A phenylalanine on a β-strand of uL18, a large ribosomal subunit protein from Bacteroides fragilis, marks this site. A tyrosine lies beside it, and loops rich in lysine and arginine are nearby. All structures and binding effects described here are computed, not measured.

The target sequence is: MTTKIERRIKIKYRVRNKVSGTAARPRMSVFRSNKQIYVQIIDDLSGKTLAAASSLGMTEKLPKKEVAAKVGEIIAKKAQEAGITTVVFDRNGYLYHGRVKEVADAARNGGLKF

The starting 65-residue minibinder is: GYTKKEAIETLEELLDDAKEYNKMAAETAEDMLEDIKESSEDDFDEDTFDNGVEFILIMLLSKSQ

Predicted complex (target, then binder):
């Protein structure tokens, strides 16, 4: 990445009204590509990613919403293993529907509170 | 905005940075490179690119404690 492009992205990120995570209520952030879905749980104050999960390496022939639900189940399990029960959900600019909603619903069903 | 060429260059730099430090960040960069190389210039989704780069950067800048 050129320094100029990196700087532009960081400025855009900083001027947006954003959800911020803490150790007590970390931020659960979602990224969606064409083929995959990714989640990480972040303590923004310490700058630490506390847990992460994705659909990478899943070979199952499932609808993308079901794959998203599995990723939500996985991140909820990893969060419990890290002692995390309460998060703040950051849609990362996505609408709350489709694969993003499926991750969130599955994470709630797996025990995360948000 | 970004051109397709600029986005590819950015992701290649992020991939080089991520290879030794964070497997998921590296795999995310590779996934995004595949998507971009499969798209046409008119189909380039800058918002998706911005979100993915942010996701990778957060992981790469993560401090272990």
């Amino acid at each position: 990445m050129t320094t100029k492009i990196e700087r532009r992205i960081k400025i855009k990120y900083r001027v947006r009204n954003k959800v911020s995570g803490t150790a007590a209520r970390p931020r659960m952030s979602v990224f969606r590509s064409n083929k995959q879905i990714y989640v990480q749980i972040i303590d923004d104050l310490s700058g630490k990613t506390l847990a992460a999960a994705s659909s990478l390496g899943m070979t199952e022939k499932l609808p993308k919403k079901e794959v998203a639900a599995k990723v939500g189940e996985i991140i909820a399990k990893k969060a419990q293993e890290a002692g995390i029960t309460t998060v703040v959900f950051d849609r990362n600019g996505y609408l709350y529907h489709g694969r993003v909603k499926e991750v969130a619903d599955a994470a709630r069903n797996g025990g995360l509170k948000f | 905005g970004y051109t397709k060429k600029e986005a590819i260059e950015t992701l290649e730099e992020l991939l080089d940075d991520a290879k030794e430090y964070n497997k998921m960040a590296a795999e995310t960069a590779e996934d995004m490179l595949e998507d971009i190389k499969e798209s046409s210039e008119d189909d380039f989704d800058e918002d998706t690119f911005d979100n993915g780069v942010e996701f990778i950067l957060i992981m790469l800048l993560s401090k272990s404690q």

From the binder's second helix, M24 lies against target A52, A53 and S54, T28 meets the aromatic pair F31 and Y38, and D31 hydrogen-bonds to target S33 and Y38. From the third helix, F55 covers target F31, Y38, V39 and Q40. Replacements are always in the binder, and each mutant is built on and compared with the parent sequence, the best design so far.

With G52W and M59S, both in helix 3, the modelled interface deteriorates sharply. Where glycine only grazed target F31, tryptophan packs against it and hydrogen-bonds to target Y94, while serine trades methionine's packing on target Q40 for a hydrogen bond. The binder shifts, perhaps to accommodate the indole.

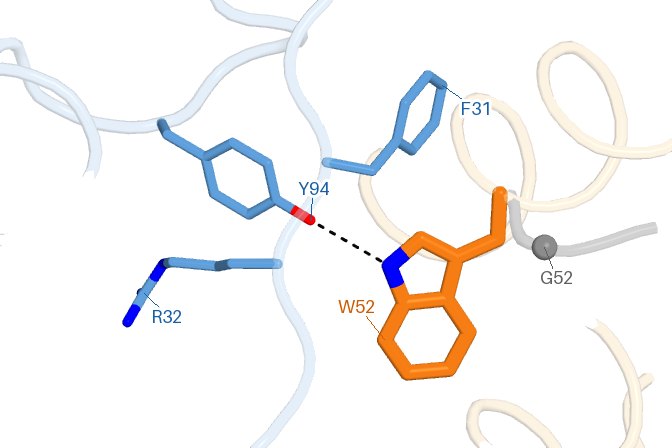
G52W is shown with target F31, R32 and Y94, the old side chain in gray, the new in orange and target residues in blue. Each close-up shows one of several predicted models, with close polar atoms joined by dashes; the text follows the consensus of the predictions, so the two can differ.

L61R, near the end of helix 3, leaves predicted binding about the same. Either side chain merely brushes target G47, and the new charge finds no partner.

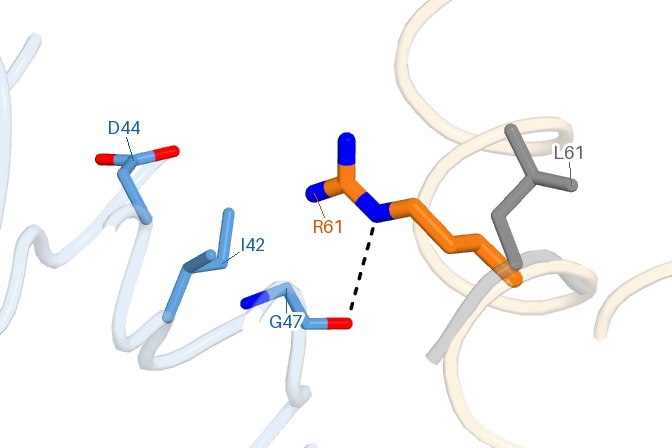
L61R is shown with target I42, D44 and G47.

The mutant T10I, T28A, D50L is predicted to bind more tightly and becomes the parent sequence. In helix 1, I10 just reaches target I5. A28 keeps target Y38 but releases F31, and L50 lies against target Y13, where aspartate only skimmed K12. Each replacement removes a polar group, which may suit these largely nonpolar contacts, but none can be credited alone.

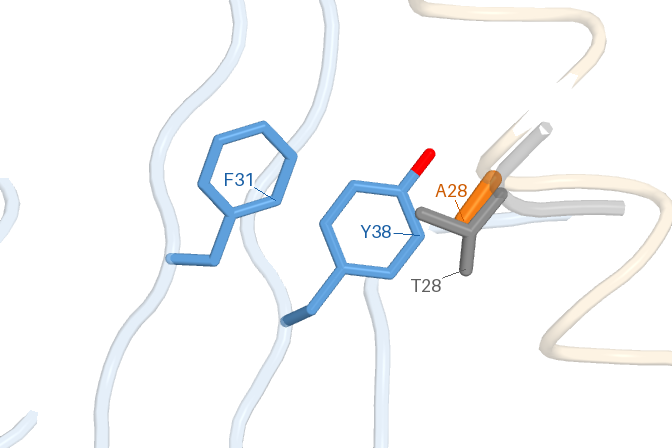
T28A is shown with target F31 and Y38.

M32H, in helix 2, improves the modelled interface and is carried forward. Histidine rests on target F31 as methionine did, and binder A28 now touches that ring too. A compact ring may seat the helix better, apparently outweighing lost salt bridges to target K35.

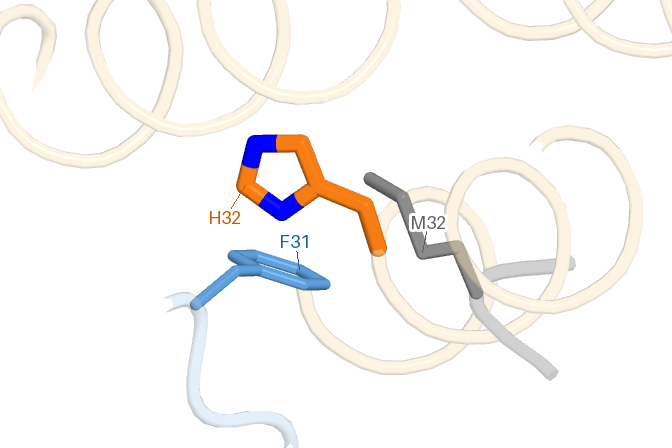
M32H is shown beside target F31.

Together, D31E, L57I and S62D are computed to be unfavorable. The longer E31 keeps the hydrogen bonds to target S33 and Y38, position 57 moves from target R8 to Y13 and V15, and D62 loses target K48. As the binder shifts, its M24 leaves the patch formed by target Y38, A53 and S54, a plausible cost.

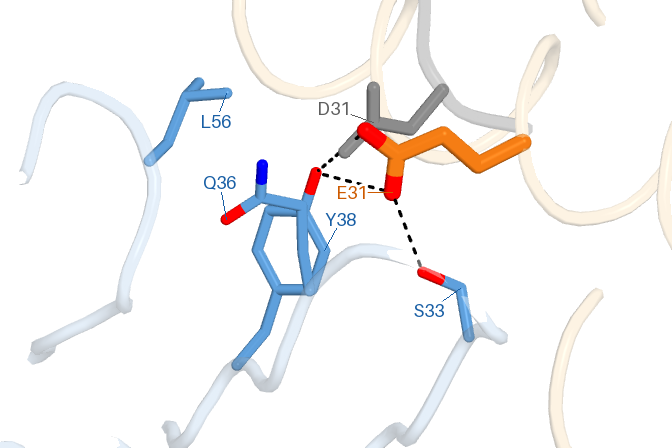
D31E is shown with target S33, Q36, Y38 and L56.

Weaker binding is predicted for A28M, D31S and H32Y. M28 loses target F31, and the short S31 bonds to target Y38 but no longer S33, which binder Y32 now touches. The binder moves and M24 again leaves its patch, possibly displaced by the added bulk along helix 2.

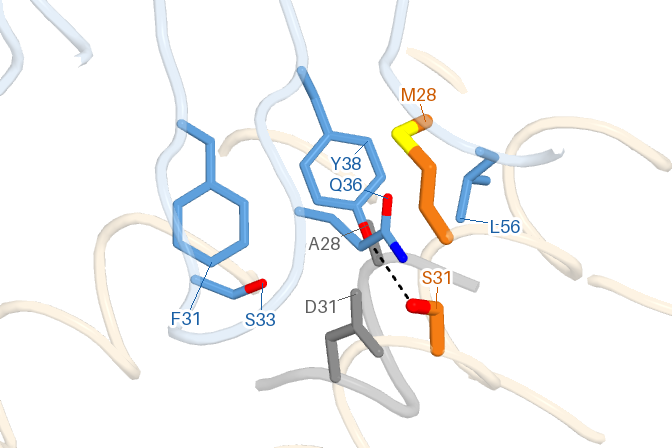
D31S and A28M are shown with target F31, S33 and Y38.

A28V with D47M is computed to be unfavorable. Valine keeps alanine's aromatic partners, and M47 in helix 3 reaches target G93, where aspartate had no lasting contact. Yet binder M24 loses its patch, suggesting that even a small β-branched residue may prop helix 2 away from the sheet.

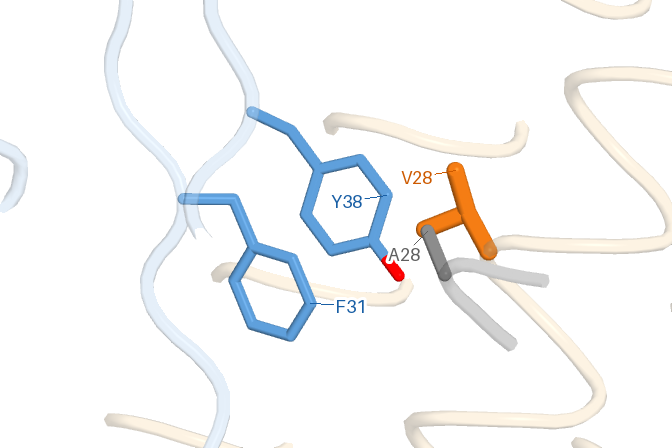
A28V is shown with target F31 and Y38.

The mutant A28M, H32W, L50E is predicted to bind far more weakly. M28 and W32 meet the same target rings as their smaller predecessors, while E50 loses leucine's light touch on target I11. The extra volume finds no new partners, and binder M24 comes off its patch.

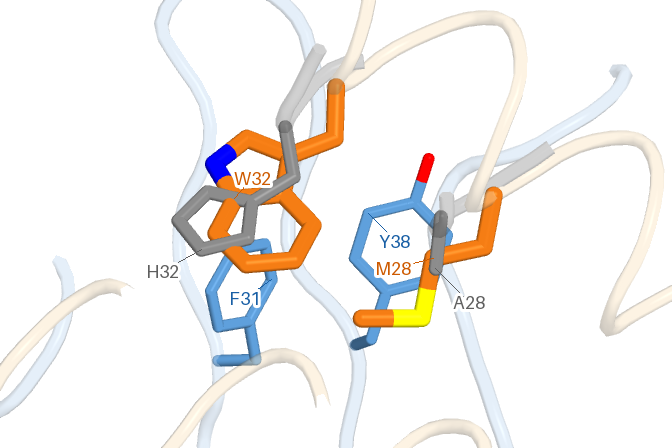
A28M and H32W are shown with target F31 and Y38.

Placing L50Y, E54W and I58W along helix 3 makes the modelled interface deteriorate greatly. Y50 engages target Y13 and R16, and W58 spreads from target I42 to D44 and G47. W54 meets target I9 and R16 but gives up the salt bridge to R27. The added contacts don't explain the result, though crowding might.

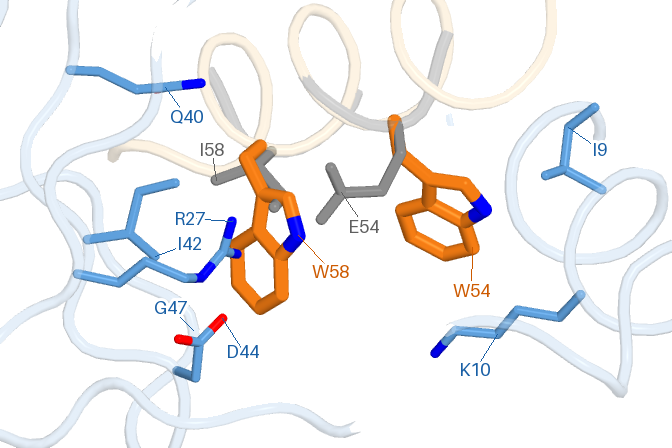
I58W and E54W are shown with target I9, R27, I42 and D44.

E13D and D17L, in helix 1, are computed to be about neutral. The salt bridge from position 13 moves from target R7 to R8, while L17 exchanges bridges to target K4 and R8 for packing against T2 and I5. Nonpolar contact may offset the lost charge pairing.

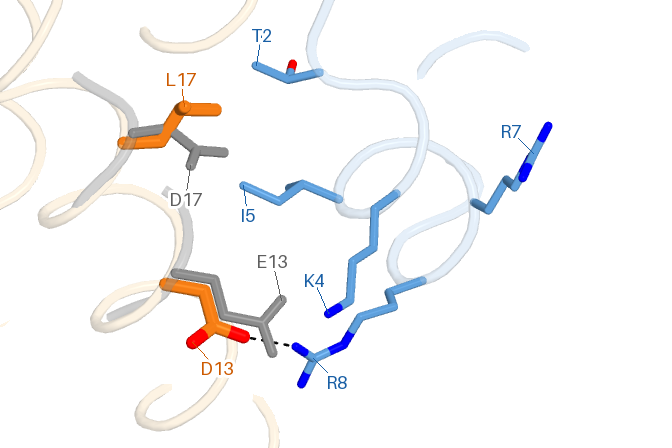
D17L and E13D are shown with target T2, K4, I5, R7 and R8.

Much weaker binding is predicted for D17E, F55Q and M59Y. E17 retains target R8 but not K4, and Y59 stays on target Q40. The parent's F55 spans target S29 to F31 and Y38 to Q40, whereas glutamine reaches only F31 and Y38. Losing that broad hydrophobic cover seems the likeliest cause, although binder M24 also slips.

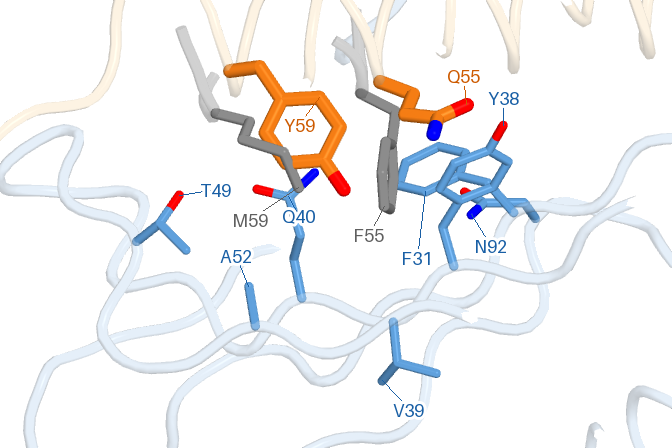
F55Q and M59Y are shown with target F31, Y38, V39 and Q40.

The modelled interface deteriorates with E46W, V53Y and S62N. W46 forfeits a salt bridge to target R14, and N62, just past helix 3, keeps the bond to the target's T49 backbone but loses K48. Y53 gains packing against target R8 and I11, seemingly too little compensation, and binder M24 leaves its patch.

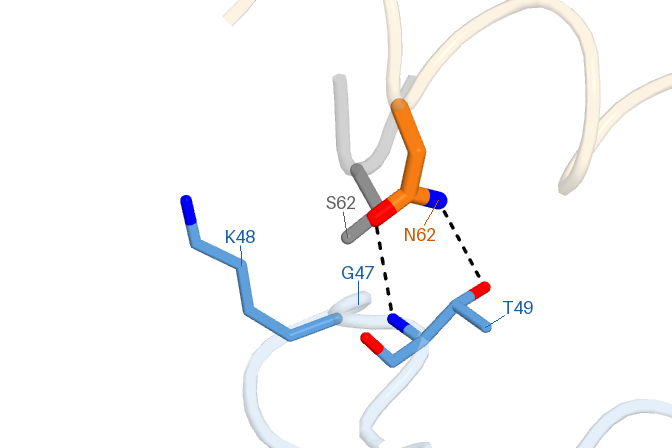
S62N is shown with target G47, K48 and T49.

A28Y, H32Y and E54D are computed to be strongly unfavorable. Y28 leaves target F31 and extends to S54 and L56, plausibly intruding on binder M24, which loses its patch. Y32 adds contact with target S33, and the shorter D54 no longer pairs with target R27.

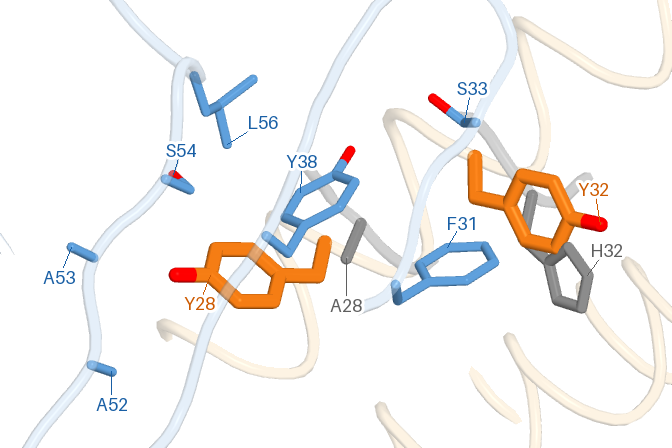
A28Y and H32Y are shown with target F31, S33, Y38, S54 and L56.

Predicted binding is essentially unchanged by L14I in helix 1. Leucine only grazes target R8 and isoleucine has no persistent partner, so little seems at stake.

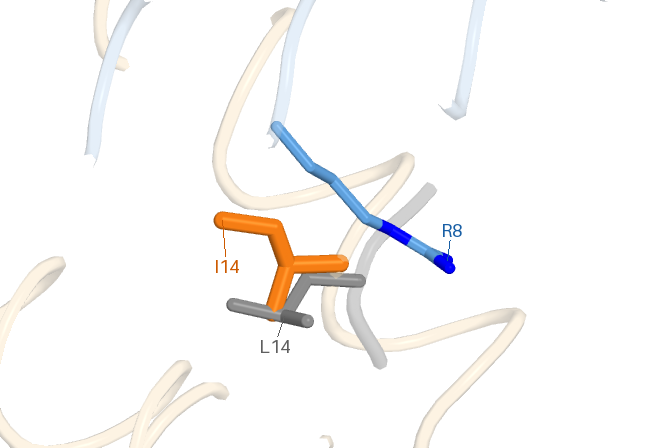
L14I is shown with target R8.

E27H with V53A leaves the modelled interface about as good as before. Position 27, in helix 2, bonds to target Y38 through its backbone, which histidine preserves along with the contact to target L56. A53 settles against target I11, which valine only brushed.

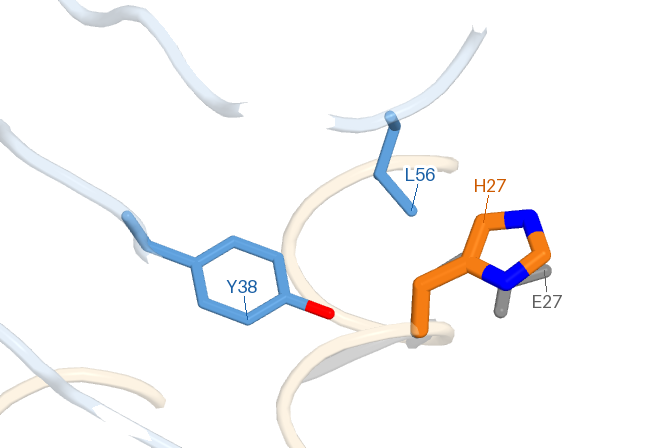
E27H is shown with target Y38 and L56.

The mutant D31H, S62Y is predicted to bind more weakly. Histidine keeps the hydrogen bond to target Y38 but loses the one to S33. Tyrosine lies over target I42, G47 and K48, giving up serine's bond to the T49 backbone. Small polar groups may fit these spots better, even though the binder's tail gains backbone hydrogen bonds.

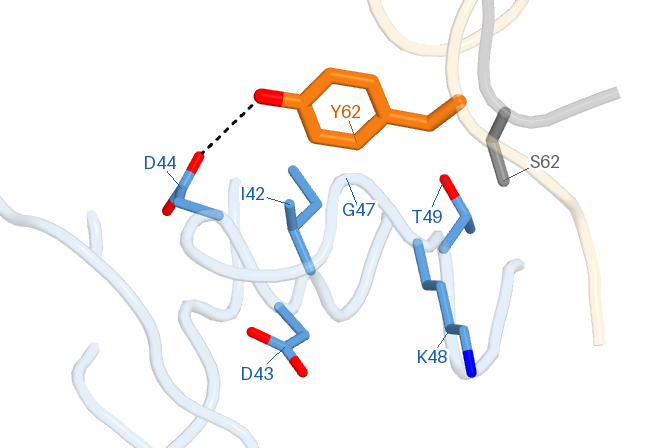
S62Y is shown with target I42, G47, K48 and T49.

D17L with E54D is computed to make little difference. Leucine swaps salt bridges for packing against target I5, R8 and I9, and D54 pairs with target R16 instead of R27. This basic surface seems to offer an acid alternative partners.

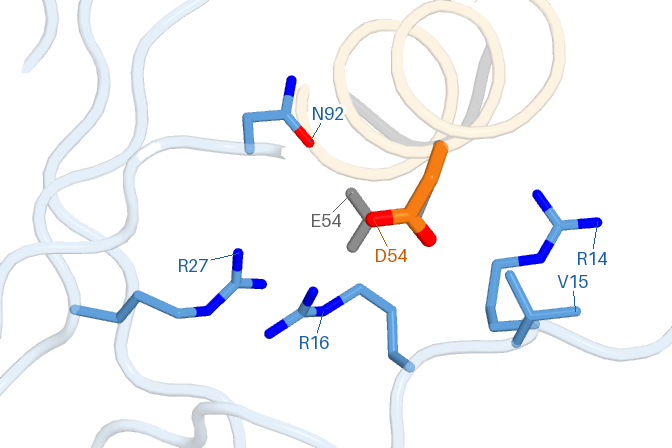
E54D is shown with target V15, R16 and R27.

For D17Y and V53S, predicted binding holds roughly steady. Tyrosine leaves target K4 and R8 to lie against M1 and T2, while position 53 moves from target I11 to I9. Again, packing appears able to replace the salt bridges of binder D17.

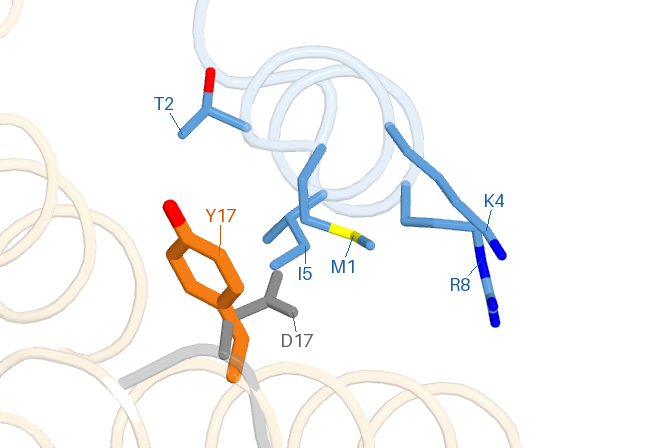
D17Y is shown with target M1, T2, K4 and R8.

With E13R and E27H, the modelled interface improves, and both are kept. R13 hydrogen-bonds to the backbone of target R8 in place of glutamate's salt bridge to R7, while H27 retains target Y38 and L56. Binder Y2 gains target I11 and K12, and binder L14 gains target I9. Since E27H was neutral alongside V53A, a better seated helix 1 is a reasonable inference, but E13R is never tested alone.

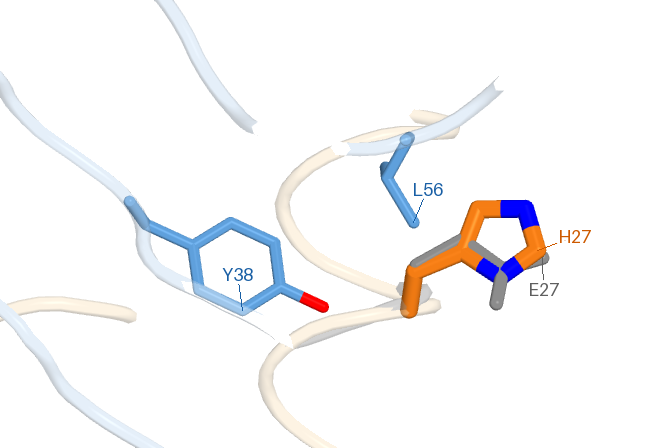
E27H is shown beside target Y38 and L56.

This mutant is the best design overall, carrying T10I, E13R, E27H, T28A, M32H and D50L, and it is predicted to bind far more tightly than the start, with a confidently modelled interface. Its sequence is: GYTKKEAIEILERLLDDAKEYNKMAAHAAEDHLEDIKESSEDDFDEDTFLNGVEFILIMLLSKSQ

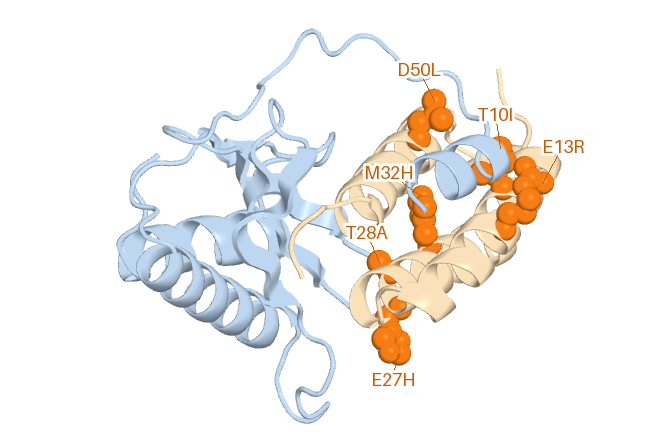
The final complex is shown with the target in pale blue, the binder in pale orange and side chains that differ from the start as orange spheres.

The predictions favor a binder that fits closely over target F31 and Y38, with a broad hydrophobic ring at binder position 55, alanine at 28, a compact histidine at 32, and M24 lying on target Y38 and A52 to S54. Around that core they favor short hydrogen-bonding side chains, D31 for target S33 and Y38 and S62 for the target's T49 backbone. The best model also has an acid at 46 facing target R14, aliphatic residues at 10, 50 and 58, and arginine at 13, while positions 17, 27 and 61 tolerate the changes in chemistry seen in neutral mutants.

Most of these preferences are inferred from combined replacements. They argue against enlarging position 28, making 55 polar, or loading helix 3 with tryptophans. Above all, they disfavor new contacts that come at the price of lifting binder M24 from its patch on the target.